Interviewer: What surface does the binder cover on this target, a truncated nucleotide-binding protein from Streptomyces?

The target sequence is MLKEIATRFRTREVRSGQVLFEAGQPVTEAYVIAHGRFTRYTAGKYGEEETIGVVTDGDQMGDEAIGQSDPLWLSSVRAETAGVVLVLPWDVVTEFTERVPSLAAHLVGLR

The starting minibinder, 78 residues long, is SNKSGRLTQLLEFSISRYESLVKAGEVENKEADELIKEYKELKKEGKEKSYRGQIVRMELLLLLMEILMEYEEKKAAQ

Predicted structure:
Amino acid sequence: MLKEIATRFRTREVRSGQVLFEAGQPVTEAYVIAHGRFTRYTAGKYGEEETIGVVTDGDQMGDEAIGQSDPLWLSSVRAETAGVVLVLPWDVVTEFTERVPSLAAHLVGLR
Amino acid sequence: SNKSGRLTQLLEFSISRYESLVKAGEVENKEADELIKEYKELKKEGKEKSYRGQIVRMELLLLLMEILMEYEEKKAAQ
Repeated sequence: MLKEIATRFRTREVRSGQVLFEAGQPVTEAYVIAHGRFTRYTAGKYGEEETIGVVTDGDQMGDEAIGQSDPLWLSSVRAETAGVVLVLPWDVVTEFTERVPSLAAHLVGLR
Repeated sequence: SNKSGRLTQLLEFSISRYESLVKAGEVENKEADELIKEYKELKKEGKEKSYRGQIVRMELLLLLMEILMEYEEKKAAQ
């Protein structure tokens, strides 16, 4: 059991300047920042970056897509420092919600 | 920083659900008990966002999801 659980998420090192995901791409995994500073941004009309905010240790990304059909990223995120993110594939979350109805009902209520 | 996200809310719900089931004598898991203790200590110290705190939160969430999944499947089979 615990060995299977330990393989259900991954630790991913990121480098300064690395783009984690871009607006418009499918949300296929959720991220939790274990360490690092990241800029959330979107593209302006003429290709310029428009900074929306900063995310850092403990912040979550992609978790808002729980319960959505074919979700897309609404913004982009780039690492400003080297760091580590925890990666939870979306199929792991959907497996648990399908097998634990009380959990699925709770997730809908969190919307 | 983001104080609360859906994964954190899910973790807190799962802890509450697990502890209720333990009190009712329906589940038992020593490792979950130990991780919950560590998580609560980290929160008390303001360290849940530390690197260790993030690992503990993810491990605990996934372990509790597995425990609750097994419980629900056992109940459905009765």

Designer: A largely hydrophobic stretch of helices and strands with polar patches. The binder's first helix lies against the target's Gln60, Asp63, Leu103 and Leu107, while its third helix runs across the target's Ala34, Leu86, Phe9 and Phe96. All structures and outcomes here are model predictions, untested by experiment.

Interviewer: Each design is compared with the parent, the best binder so far. What does Leu62Ser do in the third helix?

Designer: It is predicted to stabilize the complex. Leucine rests against the target's Ile5, Arg8, Phe9 and Phe96, whereas serine hydrogen-bonds to the backbone of the target's Ala6 and Arg8. A small hydroxyl may suit this exposed backbone better than a hydrocarbon does. This design becomes the parent.

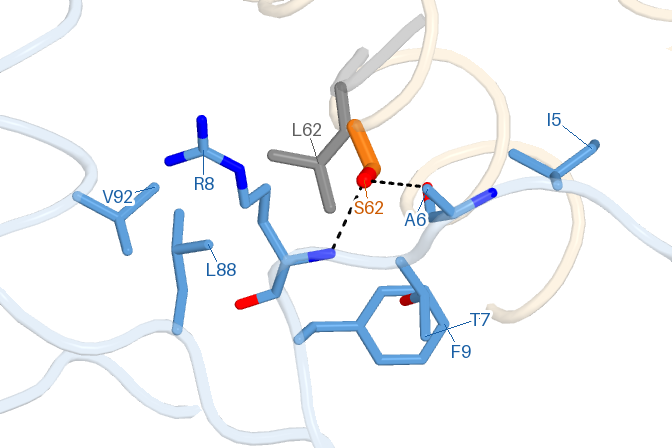
Leu62Ser beside the target's Ala6, Arg8 and Phe9, with the old side chain gray, the new one orange and target residues blue. Only one of the repeated predictions is pictured each time, with dashes for its possible hydrogen bonds; a bond that most other predictions lack is treated as absent in the text.

Interviewer: What about Met69Phe, farther along that helix?

Designer: Predicted binding is sharply reduced. Methionine touches the target's Glu95, Phe96 and Arg99; phenylalanine trades Glu95 for Val100. The binder's Leu10 and Leu68 also lose the target's Phe96, so the rigid ring may disturb packing that flexible methionine accommodates. Methionine stays.

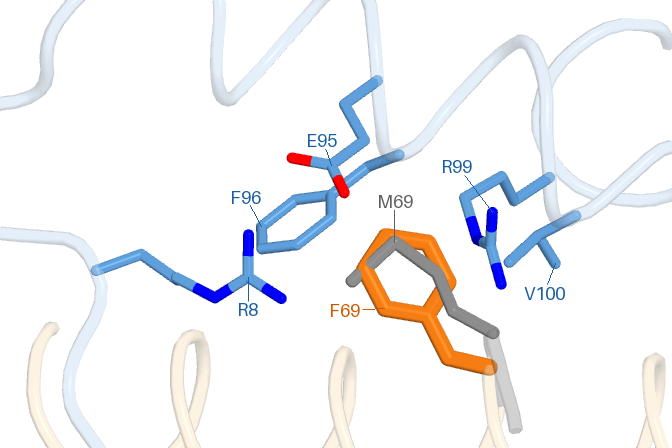
Met69Phe with the target's Glu95, Phe96, Arg99 and Val100.

Interviewer: And Ser62Ala?

Designer: That is predicted to be harmful. Alanine touches the target's Ile5 but has no hydroxyl, so both backbone hydrogen bonds go. Smallness alone seems insufficient, and serine is kept.

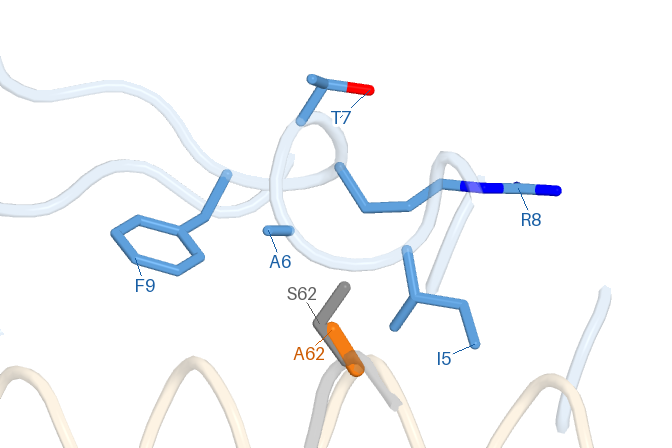
Ser62Ala near the target's Ile5, Ala6 and Arg8.

Interviewer: How do Ser62Tyr and Leu63Tyr fare together?

Designer: They are predicted to diminish binding. Tyr62 lies against the target's Ile5, Phe9 and Leu88 without serine's hydrogen bonds, and position 63 shifts from the target's Ile5 to Leu2. Losing those bonds may be the cost, though the two effects cannot be separated. The parent stands.

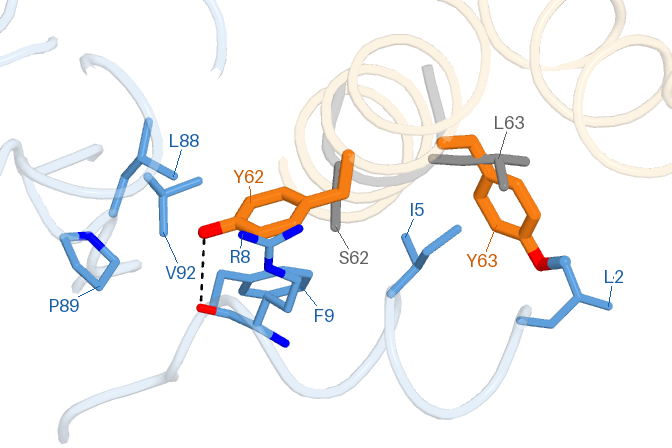
Ser62Tyr and Leu63Tyr with the target's Leu2, Ile5, Phe9 and Leu88.

Interviewer: What happens with Leu10Phe in the first helix and Tyr51Phe in the third?

Designer: Predicted binding is essentially unchanged. Position 10 keeps the target's Phe96 and exchanges Leu103 for His106 and Leu107. Position 51 keeps the target's Ala34 and adds Leu2 and His35. Both sites appear to accept a hydrophobic ring, at least in combination, but neither substitution is adopted.

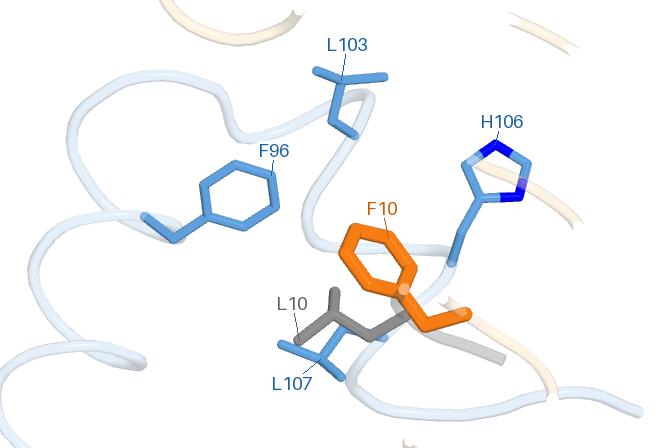
Leu10Phe among the target's Phe96, Leu103, His106 and Leu107.

Interviewer: And Leu10Lys?

Designer: It is predicted to destabilize the complex severely. Leucine sits against the target's Phe96 and Leu103, while the lysine design has no reliable bound arrangement. Burying a charge among those nonpolar side chains is probably too costly, so leucine remains.

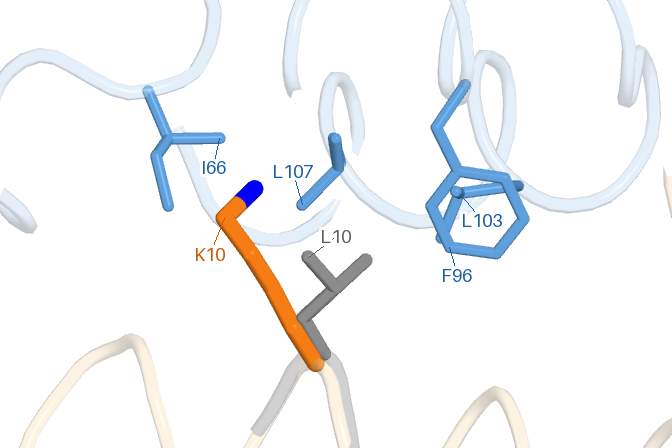
Leu10Lys laid onto the earlier design's pose, near the target's Ile66, Phe96, Leu103 and Leu107.

Interviewer: What does Lys49Asn do, in the loop before the third helix?

Designer: It is predicted to be harmless, with no real gain. Either side chain touches the target's Gly58, and the binder's Ser62 loses its bond to the target's Ala6 without evident penalty. The positive charge seems dispensable here, though the parent keeps its lysine.

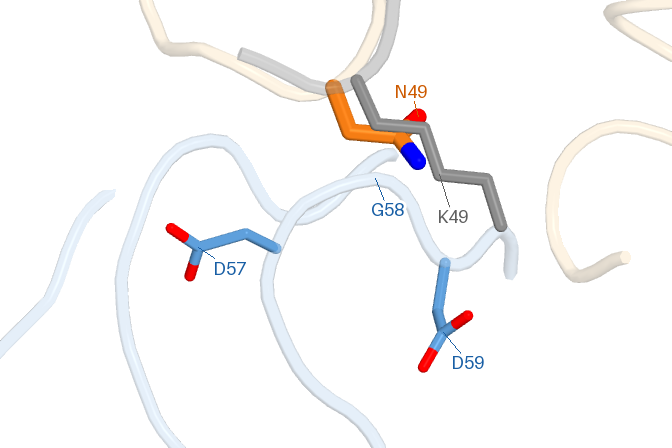
Lys49Asn beside the target's Asp57, Gly58 and Asp59.

Interviewer: How about Gly5Phe, just before the first helix?

Designer: Predicted binding stays about the same. Glycine only grazes the target's Gln60 and Asp63, while phenylalanine reaches the target's Ile66, Leu107 and Leu110. More hydrophobic contact does not automatically make a better design, and glycine is retained.

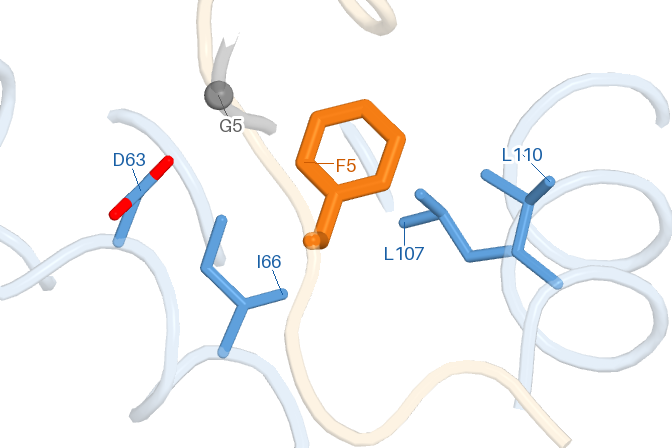
Gly5Phe with the target's Asp63, Ile66, Leu107 and Leu110, the old binder laid onto the new pose.

Interviewer: What comes of Leu63Glu with Met65Tyr?

Designer: The pair is predicted to be very harmful. In the parent, Leu63 meets the target's Ile5, and Met65 meets its Val92 and Phe96. With both replaced, the binder cannot be placed with confidence. A charge beside isoleucine or a bulky ring in methionine's space could be responsible. Both are dropped.

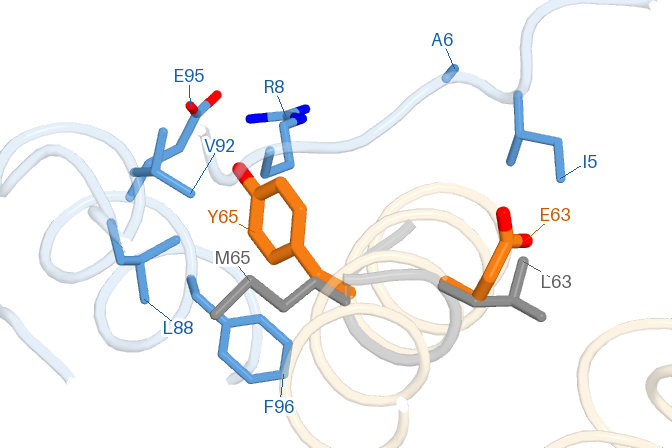
Met65Tyr and Leu63Glu near the target's Ile5, Val92 and Phe96.

Interviewer: And Gln54His with Met58Lys?

Designer: These are predicted to diminish binding greatly. Gln54 normally lies over the target's Val32, Ala34 and Gly58, and Met58 over its Phe9, Leu86 and Leu88. No dependable complex emerges for the new design. Lysine's charge on that oily patch is a plausible cause, but histidine may contribute. The parent is kept.

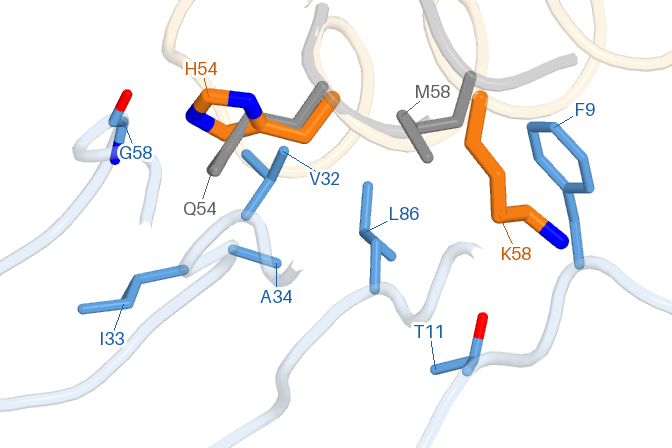
Gln54His and Met58Lys with the target's Phe9, Val32, Ala34 and Leu86.

Interviewer: What about Arg57Phe, also in the third helix?

Designer: It is predicted to boost binding. Arginine only brushes the target's Gly58 and Gln60, and phenylalanine is just as lightly engaged with the target's Val32 and Gln60, so the contacts do not explain the gain. This is the new parent.

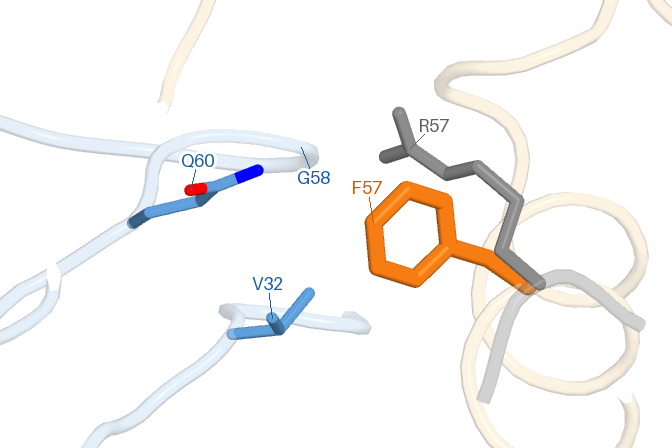
Arg57Phe near the target's Val32, Gly58 and Gln60.

Interviewer: How does the combination of Leu61Ala, Ser62Asp and Glu72Asp do?

Designer: Predicted binding is greatly reduced. Asp62 forms a salt bridge with the target's Arg8 but gives up serine's backbone hydrogen bond. The shorter Asp72 hardly reaches the target's Arg99 and Val100, which glutamate lies against, and position 61 makes little contact either way. The new salt bridge apparently cannot offset the other changes, and none is carried forward.

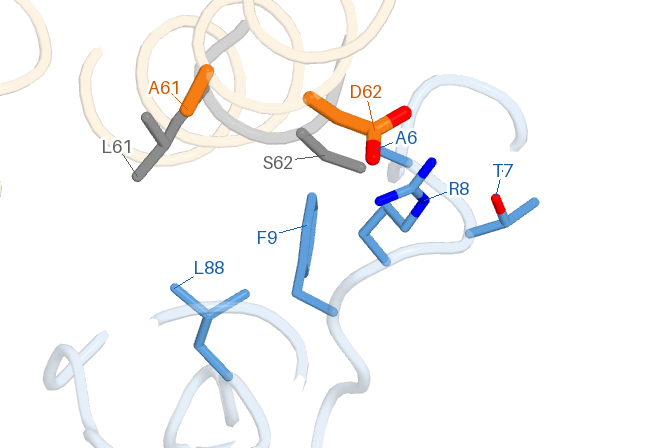
Ser62Asp and Leu61Ala beside the target's Ala6, Arg8, Phe9 and Leu88.

Interviewer: What of Phe13Leu in the first helix with Glu66Asp in the third?

Designer: Together they are predicted to be helpful. Position 13 keeps the target's His106 and trades Ser102 and Leu103 for Leu107. Asp66 preserves glutamate's salt bridge to the target's Arg8, which the binder's Met65 now touches too. The smaller side chains may fit more comfortably, but neither can be credited alone. Both enter the parent.

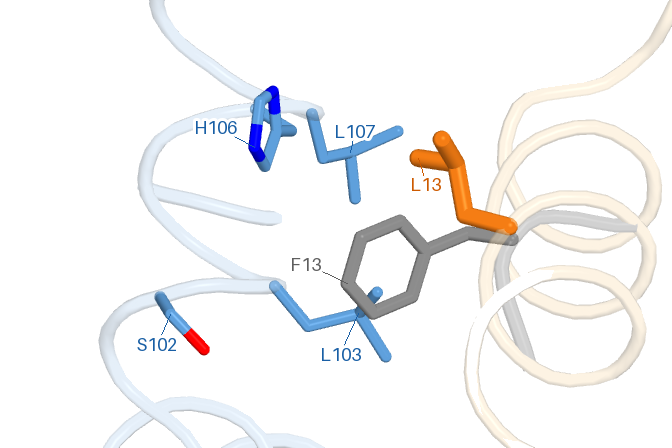
Phe13Leu with the target's Ser102, Leu103, His106 and Leu107.

Interviewer: And Ala24Glu, Met58Val and Leu61Ile?

Designer: That design is predicted to destabilize the complex. Val58 keeps the target's Phe9 and Leu86 but loses Leu88. Ile61 picks up the target's Phe9, and position 24 stays off the interface. The binder's Tyr51 also loses the target's Ala34 and Val84. Short, branched valine may fill the patch less well than methionine, though it is not tested alone. The parent holds.

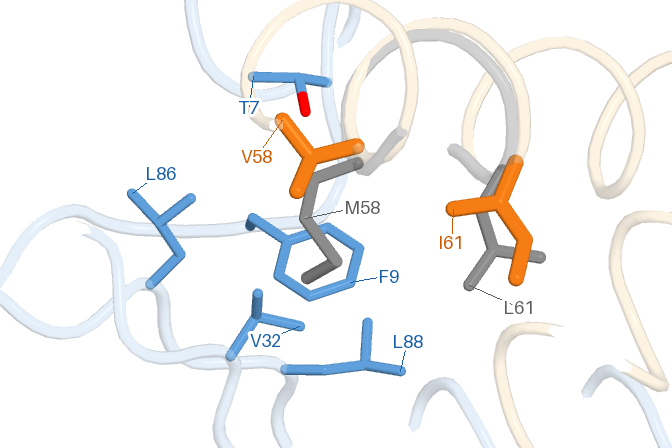
Met58Val and Leu61Ile near the target's Phe9, Leu86 and Leu88.

Interviewer: What happens with Lys3Ser, Leu42Tyr and Ser62Leu?

Designer: Predicted binding is reduced. Positions 3 and 42 have no lasting contact with the target, before or after. Leu62 nestles against the target's Arg8, Phe9 and Leu88 at the expense of the hydrogen bond to Arg8. That fits the earlier preference for serine, although the other substitutions may matter. All three are discarded.

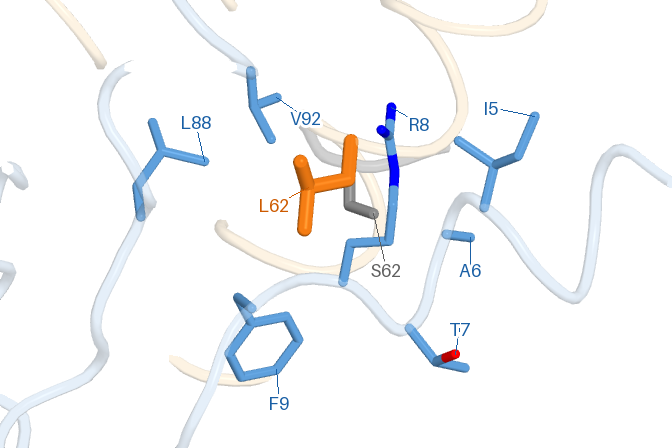
Ser62Leu beside the target's Arg8, Phe9 and Leu88.

Interviewer: How about Ser4Gly, Arg17Glu and Gly53Ala?

Designer: They are predicted to stabilize the complex. Positions 4 and 53 make no consistent target contact in either form. Arg17 skims the target's Leu103, and glutamate skims Ser102 and Leu103. Alanine generally favors a helix more than glycine does, which might steady the third helix, but the contacts offer no explanation. All three are kept.

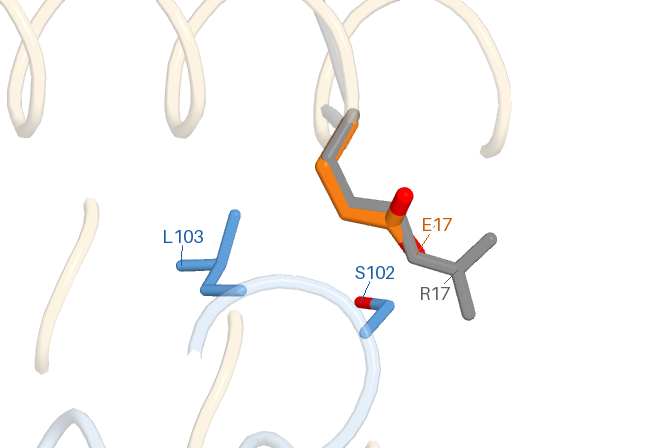
Arg17Glu near the target's Ser102 and Leu103.

Interviewer: Which design is best overall?

Designer: That last one, which carries Ser4Gly, Phe13Leu, Arg17Glu, Gly53Ala, Arg57Phe, Leu62Ser and Glu66Asp. Its predicted binding is greatly improved over the start, and its interface is modelled with confidence.

Its sequence is SNKGGRLTQLLELSISEYESLVKAGEVENKEADELIKEYKELKKEGKEKSYRAQIVFMELLSLLMDILMEYEEKKAAQ

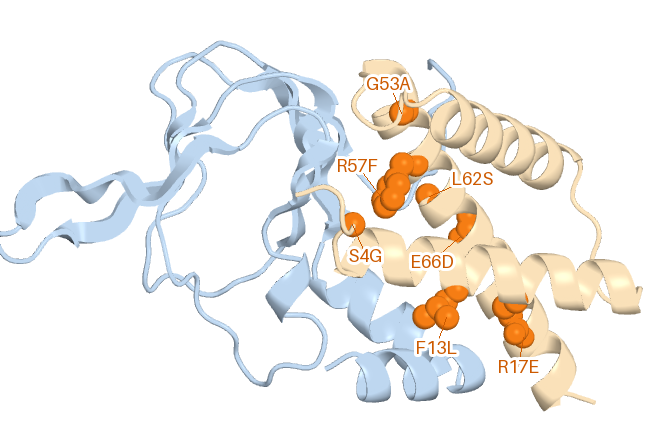
The final complex, with the target pale blue, the binder pale orange and side chains that differ from the start as orange spheres.

Interviewer: So what does this target want from a binder?

Designer: The predictions favor hydrophobic packing with a few well-placed polar groups. In the first helix, Leu10 and Leu13 together cover the target's Phe96, His106 and Leu107, while binder residues 6 to 8 hydrogen-bond to the target's Gln60 and Asp63. In the third, Tyr51 and Gln54 cover the target's Ala34, and flexible methionines at 58, 65 and 69 span the surface from the target's Leu86 to Phe96.

Position 62 favors small, neutral serine, bonded to the backbone of the target's Arg8. Acidic residues at binder positions 66 and 73 pair with the target's Arg8 and Arg99, and phenylalanine is preferred to arginine at 57, for reasons that remain unclear.

The predictions argue against lysine at 10, phenylalanine at 69 and giving up serine at 62. Less certainly, since these come with other substitutions, they disfavor charges at 58 and 63, valine at 58 and tyrosine at 65.